Biochemist: What are we starting from?

The target, a MORN repeat variant from Thermobifida: MIRVDEEDLDFDYDRAMYEGEPFTGEAVEYNPDGKMVALTTYLSGYEDGPAKEWFPDGTLRAEGMTSYGAGAVGLWKEWGPKGNLVSEREFNEKGFIVALREWDDEGDLVKDETYPGSLEEAKTWPSKRDSSRSSRRPE

The starting design, an 80-residue minibinder: MERLDLAAKIAVLLKTGKQIKVRVGNQRVRLFPNPDGDKLVVRVKRLGQVFIFAIPIEGKSPEELEKEANDFLEEVSKAP

Co-folded model of the target and the binder:
Amino acid sequence: MIRVDEEDLDFDYDRAMYEGEPFTGEAVEYNPDGKMVALTTYLSGYEDGPAKEWFPDGTLRAEGMTSYGAGAVGLWKEWGPKGNLVSEREFNEKGFIVALREWDDEGDLVKDETYPGSLEEAKTWPSKRDSSRSSRRPE
Amino acid sequence: MERLDLAAKIAVLLKTGKQIKVRVGNQRVRLFPNPDGDKLVVRVKRLGQVFIFAIPIEGKSPEELEKEANDFLEEVSKAP
């Protein structure tokens, strides 16, 4: 799978383009010190596959999966800089959140919420990224 | 919560169309004009989630646009 610097991607609205074509592969974000801080997998210009983020020292900061048309799917995890779990989010196959758990620095669960997993939209792919109640754009 | 301090960059965006890319905590934020050029799009990626809001530009200063973008970031921070 090809891997490129995310700064070399151009975006046609939401679609990632690389050298004039829809991008398939991994895009890596580096911080100013040259450390890898994010990896995003693309299929035909859209996020599809594993996603990871790191702190500059290489400690895993977040990981999960994306799926074309849905966005985030499955279990997403976030960690603090000392490797402590900070959050988990569960998404159904349509990309709607169904659970959120958060922990404090002592490891105590401080949020444990569940959701219906589909609040409203019959619209599918691009509209799932529009969280605004005050503004529905693509138009 | 972190906030954008981007009024000067928004002023440049309004003149040139040059997008703004910033990271705010666990959010990767892009600001760019819509195709018609009459709205400022704020696209926030939080891990695998994407949230989008389009702010009408007419009659607003770069500072007012910044405030609306920050209000949107605040809403995203409260979303599950």

Structural biologist: All structures and binding effects here are computed estimates that only experiments could confirm. The binder meets the target mainly through four strands and their loops. Its Lys21, Arg23, Arg28 and Lys45 pair with target glutamates, while its Phe32, Leu47, Gln49 and Pro80 lie against aromatic side chains.

Biochemist: Binder Gln49, on strand 4, rests against target Phe91. Is Q49V likely to reinforce the interaction?

Structural biologist: No, predicted binding is left as is. Valine keeps Phe91 and also meets target Lys128, so the amide seems dispensable. The starting sequence remains our working design.

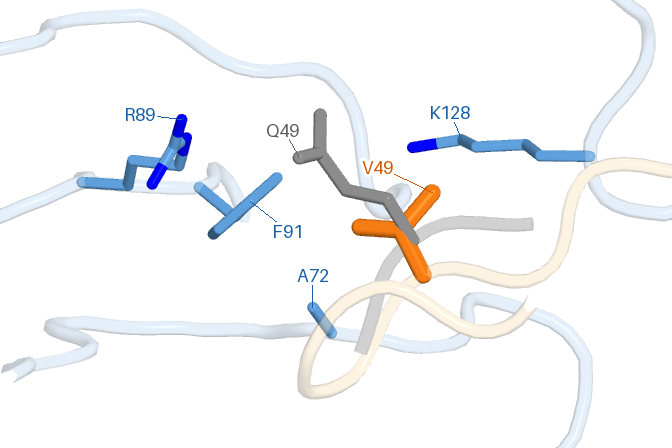
Q49V near target Phe91 and Lys128, with the old side chain gray, the new one orange and target residues blue. Throughout, dashed lines are the polar contacts of just the one model drawn; some don't hold up in repeat predictions, and the text doesn't count them.

Biochemist: Loop residue Gly48 makes a backbone hydrogen bond with target Ala72. Does G48V give the target a stronger partner?

Structural biologist: No, a weaker one, by prediction. Valine reaches target Trp76 and Phe91, but the Ala72 bond goes, as do those from binder Gly25 to target Arg61 and binder Asn26 to target Glu78. The turn may need glycine's flexibility.

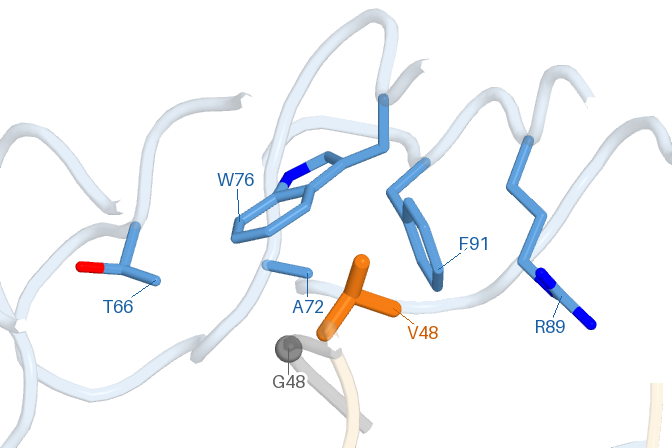
G48V with target Ala72, Trp76 and Phe91.

Biochemist: Ala54, on strand 4, has no lasting contact with the target. Should A54G be considered a gain-of-binding variant?

Structural biologist: No, the prediction is that it probably loses binding. Glycine hydrogen-bonds through its backbone to target Ser131, but it may also loosen the strand.

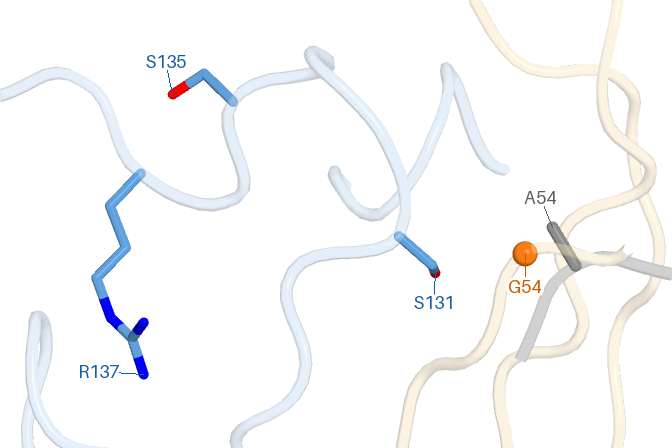
A54G near target Ser131, Ser135 and Arg137.

Biochemist: Loop residue Leu47 lies against target Trp76 and Glu78, and Gln49 against Phe91. Following L47S and Q49F, how does the binder compare with the working design?

Structural biologist: It is predicted to bind far worse. Serine hydrogen-bonds to Glu78 but leaves Trp76, while phenylalanine touches target Ala72 and Phe91. The binder shifts, and its Arg23 loses target Glu53. Uncovering Trp76 could be costly, though either swap might be responsible.

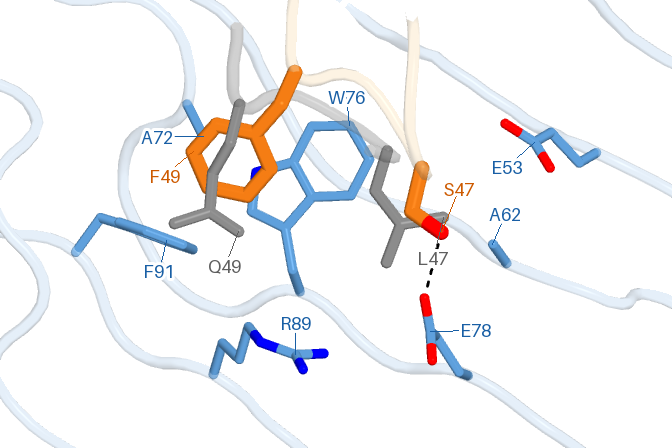
L47S and Q49F with target Ala72, Trp76, Glu78 and Phe91.

Biochemist: Ile52, on strand 4, only grazes target Tyr13, Asp14 and the stretch from Arg129 to Ser131. What's the binding outcome of I52M?

Structural biologist: No meaningful change is predicted. Methionine settles against Tyr13 and the binder moves, apparently exchanging one fit for an equivalent one.

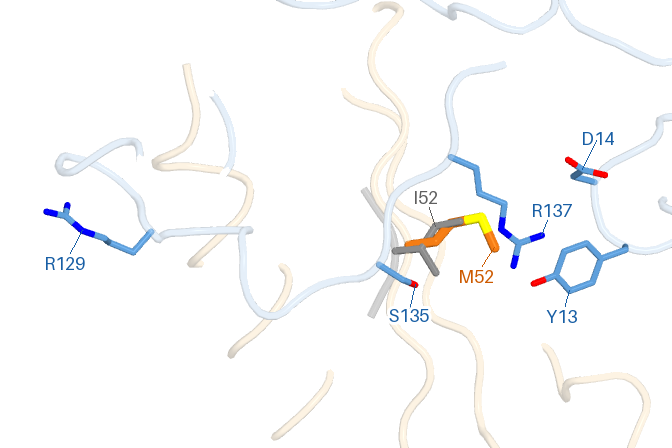
I52M near target Tyr13, Asp14 and Arg129.

Biochemist: Its neighbor Phe53 just brushes target Ser134 and Ser135. Does F53W enhance binding?

Structural biologist: Yes, it enhances predicted binding, and this becomes the working design. Tryptophan makes no persistent contact with the target, so the contacts don't explain the gain.

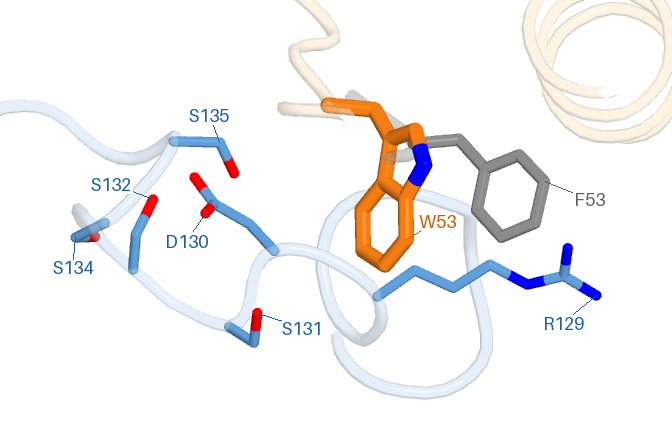
F53W near target Arg129, Ser134 and Ser135.

Biochemist: Loop residue Asn26 hydrogen-bonds to target Glu78, and Lys45, on strand 3, forms a salt bridge with target Glu47. Are N26S and K45Q likely to reinforce the interaction?

Structural biologist: No, the model suggests they undermine it. The shorter serine loses Glu78 and only skims target Glu53 and Arg61, while glutamine holds Glu47 by a hydrogen bond alone. The binder shifts, and its Gly25 releases Arg61. Either weakened polar link could matter.

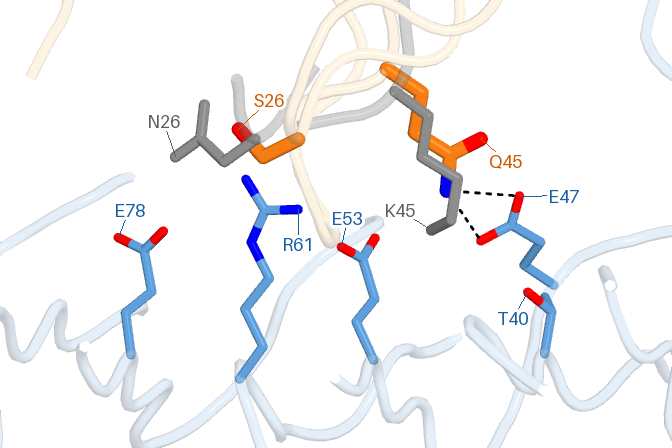
N26S and K45Q with target Glu47, Glu53, Arg61 and Glu78.

Biochemist: Lys39, on strand 3, makes only glancing contact with target Tyr13. Does K39E give the target a stronger partner?

Structural biologist: No, a far weaker one is predicted. Glutamate finds no regular partner, and the binder moves, separating its Arg30, Phe32 and Asn34 from target Glu6, Phe11 and Tyr13, respectively. Tyr13 sits between two aspartates, so an added negative charge may be repelled.

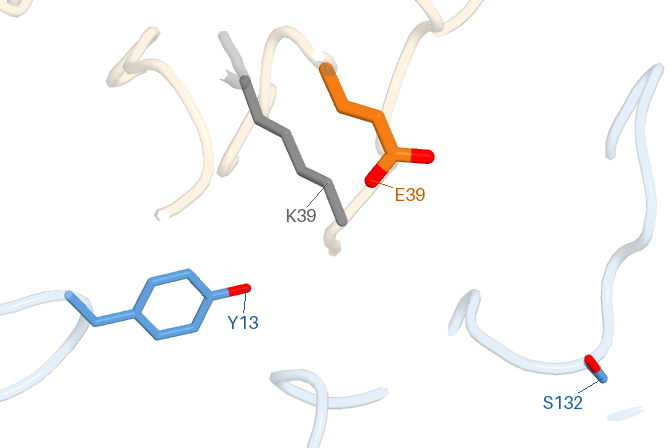
K39E near target Tyr13 and Ser132.

Biochemist: In the working design, Leu47 touches target Ala62, Trp76 and Glu78, and Phe72, on helix 2, touches target Pro126. Is L47R with F72Y a gain-of-binding variant?

Structural biologist: No, it loses a great deal of predicted binding. Tyrosine keeps Pro126. Arginine keeps Trp76 and forms a salt bridge with Glu78, but crowds target Arg89, and the binder's Arg28 and Arg30 lose their bridges to target Glu6. Repulsion from Arg89 is plausible, though the two swaps can't be separated.

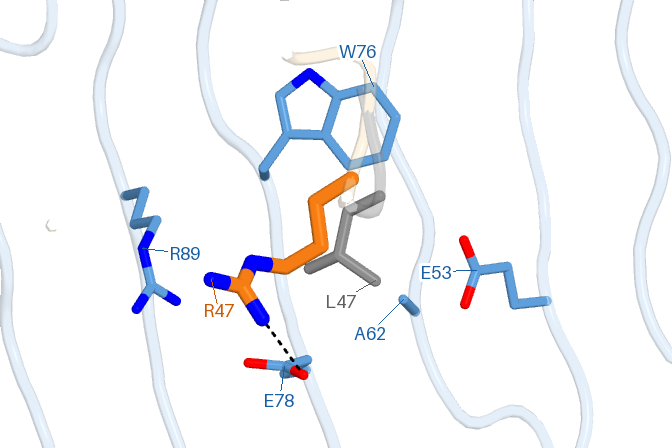
L47R with target Trp76, Glu78 and Arg89.

Biochemist: With Leu47 on those same three residues, how does L47F alone compare with the working design?

Structural biologist: It is expected to bind comparably. Phenylalanine keeps all three and adds target Glu53. This spot seems to accept either large hydrophobic side chain, with no reward for the extra bulk.

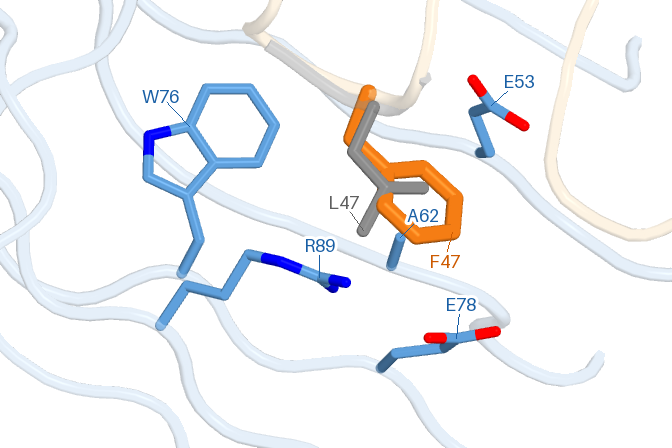
L47F with target Glu53, Ala62, Trp76 and Glu78.

Biochemist: Arg30, on strand 2, forms a salt bridge with target Glu6, hydrogen-bonds to the Leu9 backbone and leans on Phe11. What's the binding outcome of R30Y?

Structural biologist: No meaningful shift in the prediction. Tyrosine hydrogen-bonds to Glu6 and still covers Phe11, while binder Gln19 picks up contacts nearby. Reach and hydrogen bonding may matter more here than charge.

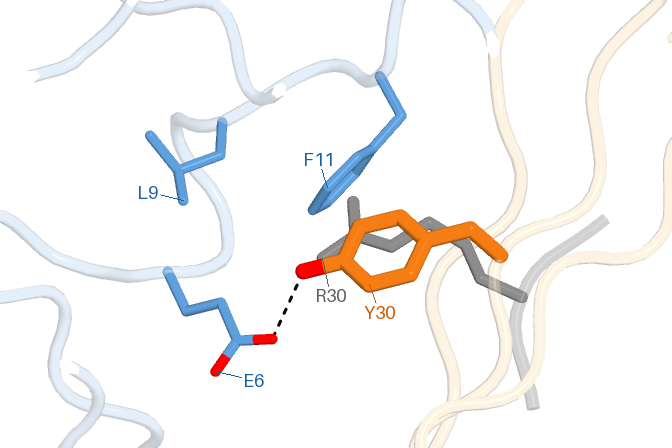
R30Y with target Glu6, Leu9 and Phe11.

Biochemist: Phe32, on the same strand, sits against target Phe11 and Tyr13. Does F32M enhance binding?

Structural biologist: No, it reduces predicted binding. Methionine keeps only Phe11, and binder Asn34 loses its hydrogen bond to Tyr13. A flat ring probably spans the two aromatics better than a flexible chain does.

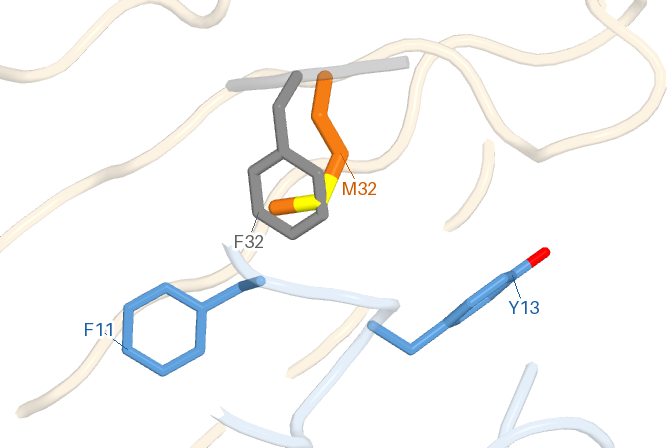
F32M with target Phe11 and Tyr13.

Biochemist: Take Phe32 on that aromatic pair again, plus Phe72 on target Pro126. Are F32K and F72L likely to reinforce the interaction?

Structural biologist: No, they are predicted to undermine it. Lysine forms a salt bridge with target Asp10 and a hydrogen bond to the Phe11 backbone, but gives up the ring contacts. Leucine lets go of Pro126. That fits a preference for a ring at 32, although F72L may contribute.

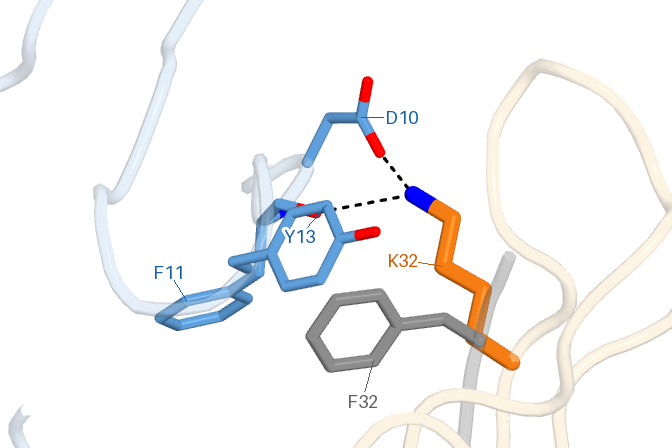
F32K with target Asp10, Phe11 and Tyr13.

Biochemist: Lys21, on strand 1, has a salt bridge to target Glu7, while Trp53 has no regular target partner. Do K21M and W53L give the target a stronger partner?

Structural biologist: Yes, a stronger one by prediction, so the working design takes both. Methionine lies along target Glu6 and Glu7, and leucine lightly touches target Arg129 and Arg136. Binder Gln19 gains a hydrogen bond to the Glu7 backbone, although binder Arg23 and Arg28 each give up a salt bridge. A snugger fit along strand 1 may help, but neither swap can be credited alone.

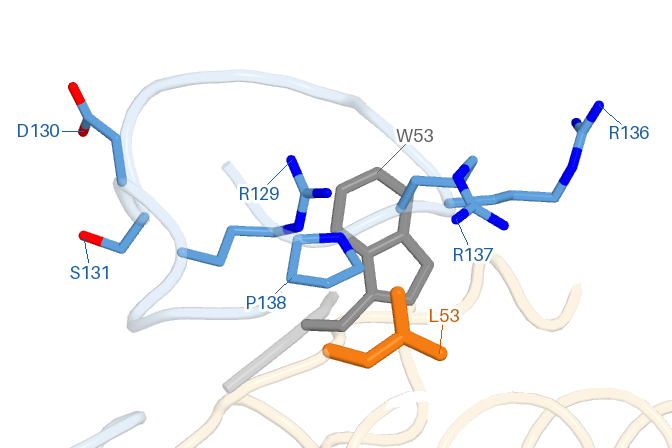
W53L near target Arg129 and Arg136.

Biochemist: Ala79, near the binder's end, touches target Trp125. Should A79L be considered a gain-of-binding variant?

Structural biologist: No, the predicted effect is neutral. Leucine touches Trp125, but binder Pro80 no longer does, so the changes may cancel.

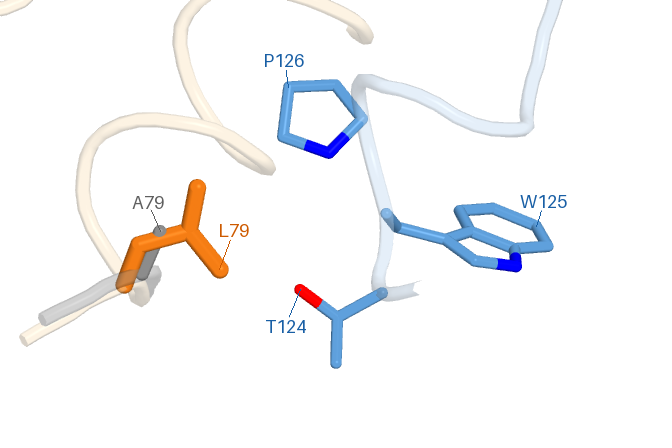
A79L with target Thr124, Trp125 and Pro126.

Biochemist: Gln19, on strand 1, hydrogen-bonds to the backbone of target Glu7 and Leu9. Following Q19M, how does the binder compare with the working design?

Structural biologist: It binds worse in the model. Methionine meets target Phe11 but cannot replace the amide's hydrogen bonds. The binder shifts, and its Gly25 and Asn26 lose their bonds to target Arg61 and Glu78. The glutamine probably helps keep the surfaces aligned.

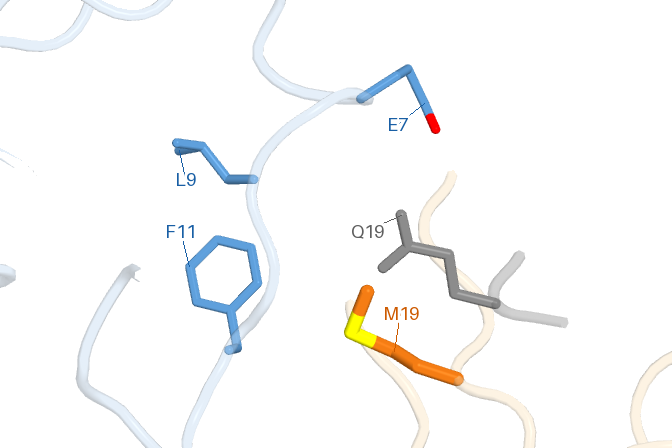
Q19M with target Glu7, Leu9 and Phe11.

Biochemist: Glu58, in a loop, makes no sustained contact with the target. What's the binding outcome of E58A?

Structural biologist: No meaningful shift is computed. Alanine doesn't engage the target either, as expected for a position outside the interface.

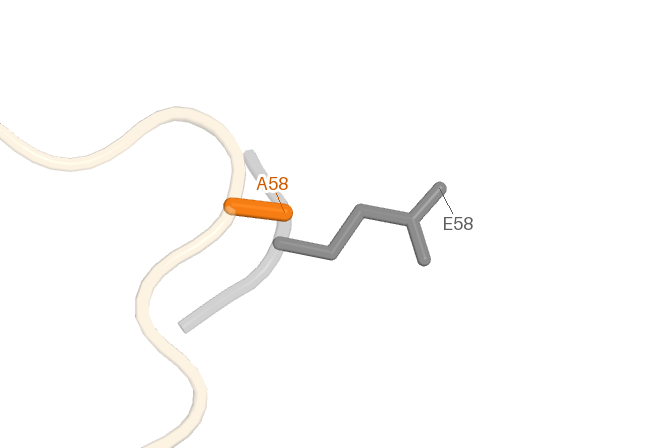
E58A, with no target residue close enough to be drawn.

Biochemist: Which design comes out best overall?

Structural biologist: The one carrying K21M and F53L, the latter reached by way of tryptophan. It is predicted to bind far better than the start, with a confidently modelled interface.

Its sequence: MERLDLAAKIAVLLKTGKQIMVRVGNQRVRLFPNPDGDKLVVRVKRLGQVFILAIPIEGKSPEELEKEANDFLEEVSKAP

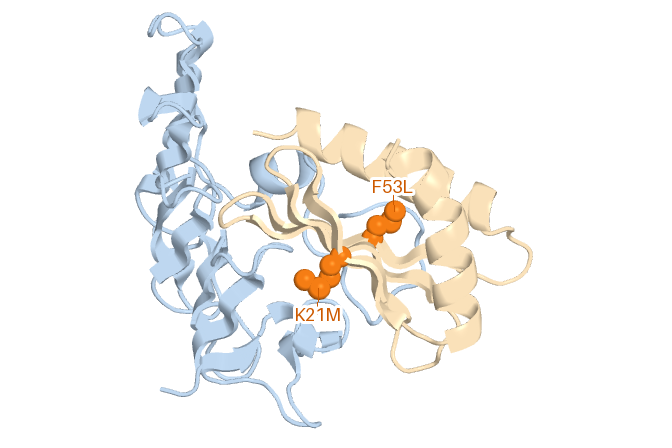
The final complex, with the target pale blue, the binder pale orange and the side chains that differ from the start as orange spheres.

Biochemist: So what does this target want from a binder?

Structural biologist: The predictions favor a positively charged face over its glutamates, with binder Arg23 on Glu53, Arg28 on Glu29 and Glu53, and Arg43 and Lys45 on Glu47. Not every salt bridge is needed: tyrosine can replace arginine at binder position 30, and methionine at 21 does well alongside leucine at 53.

They also favor covering the target's aromatics, with a ring at binder position 32 for Phe11 and Tyr13, and leucine or phenylalanine at 47 for Trp76. Binder Gln19 should keep its hydrogen bonds to the target backbone, and Gly25 and Asn26 theirs to target Arg61 and Glu78. Glycine is preferred to valine at 48.

The changes to avoid are negative charge at binder position 39, probably glycine at 54, and, on the evidence of paired swaps only, serine or arginine at 47. Extra hydrophobic contact brings no predicted gain by itself, and tends to cost binding when it displaces those hydrogen bonds.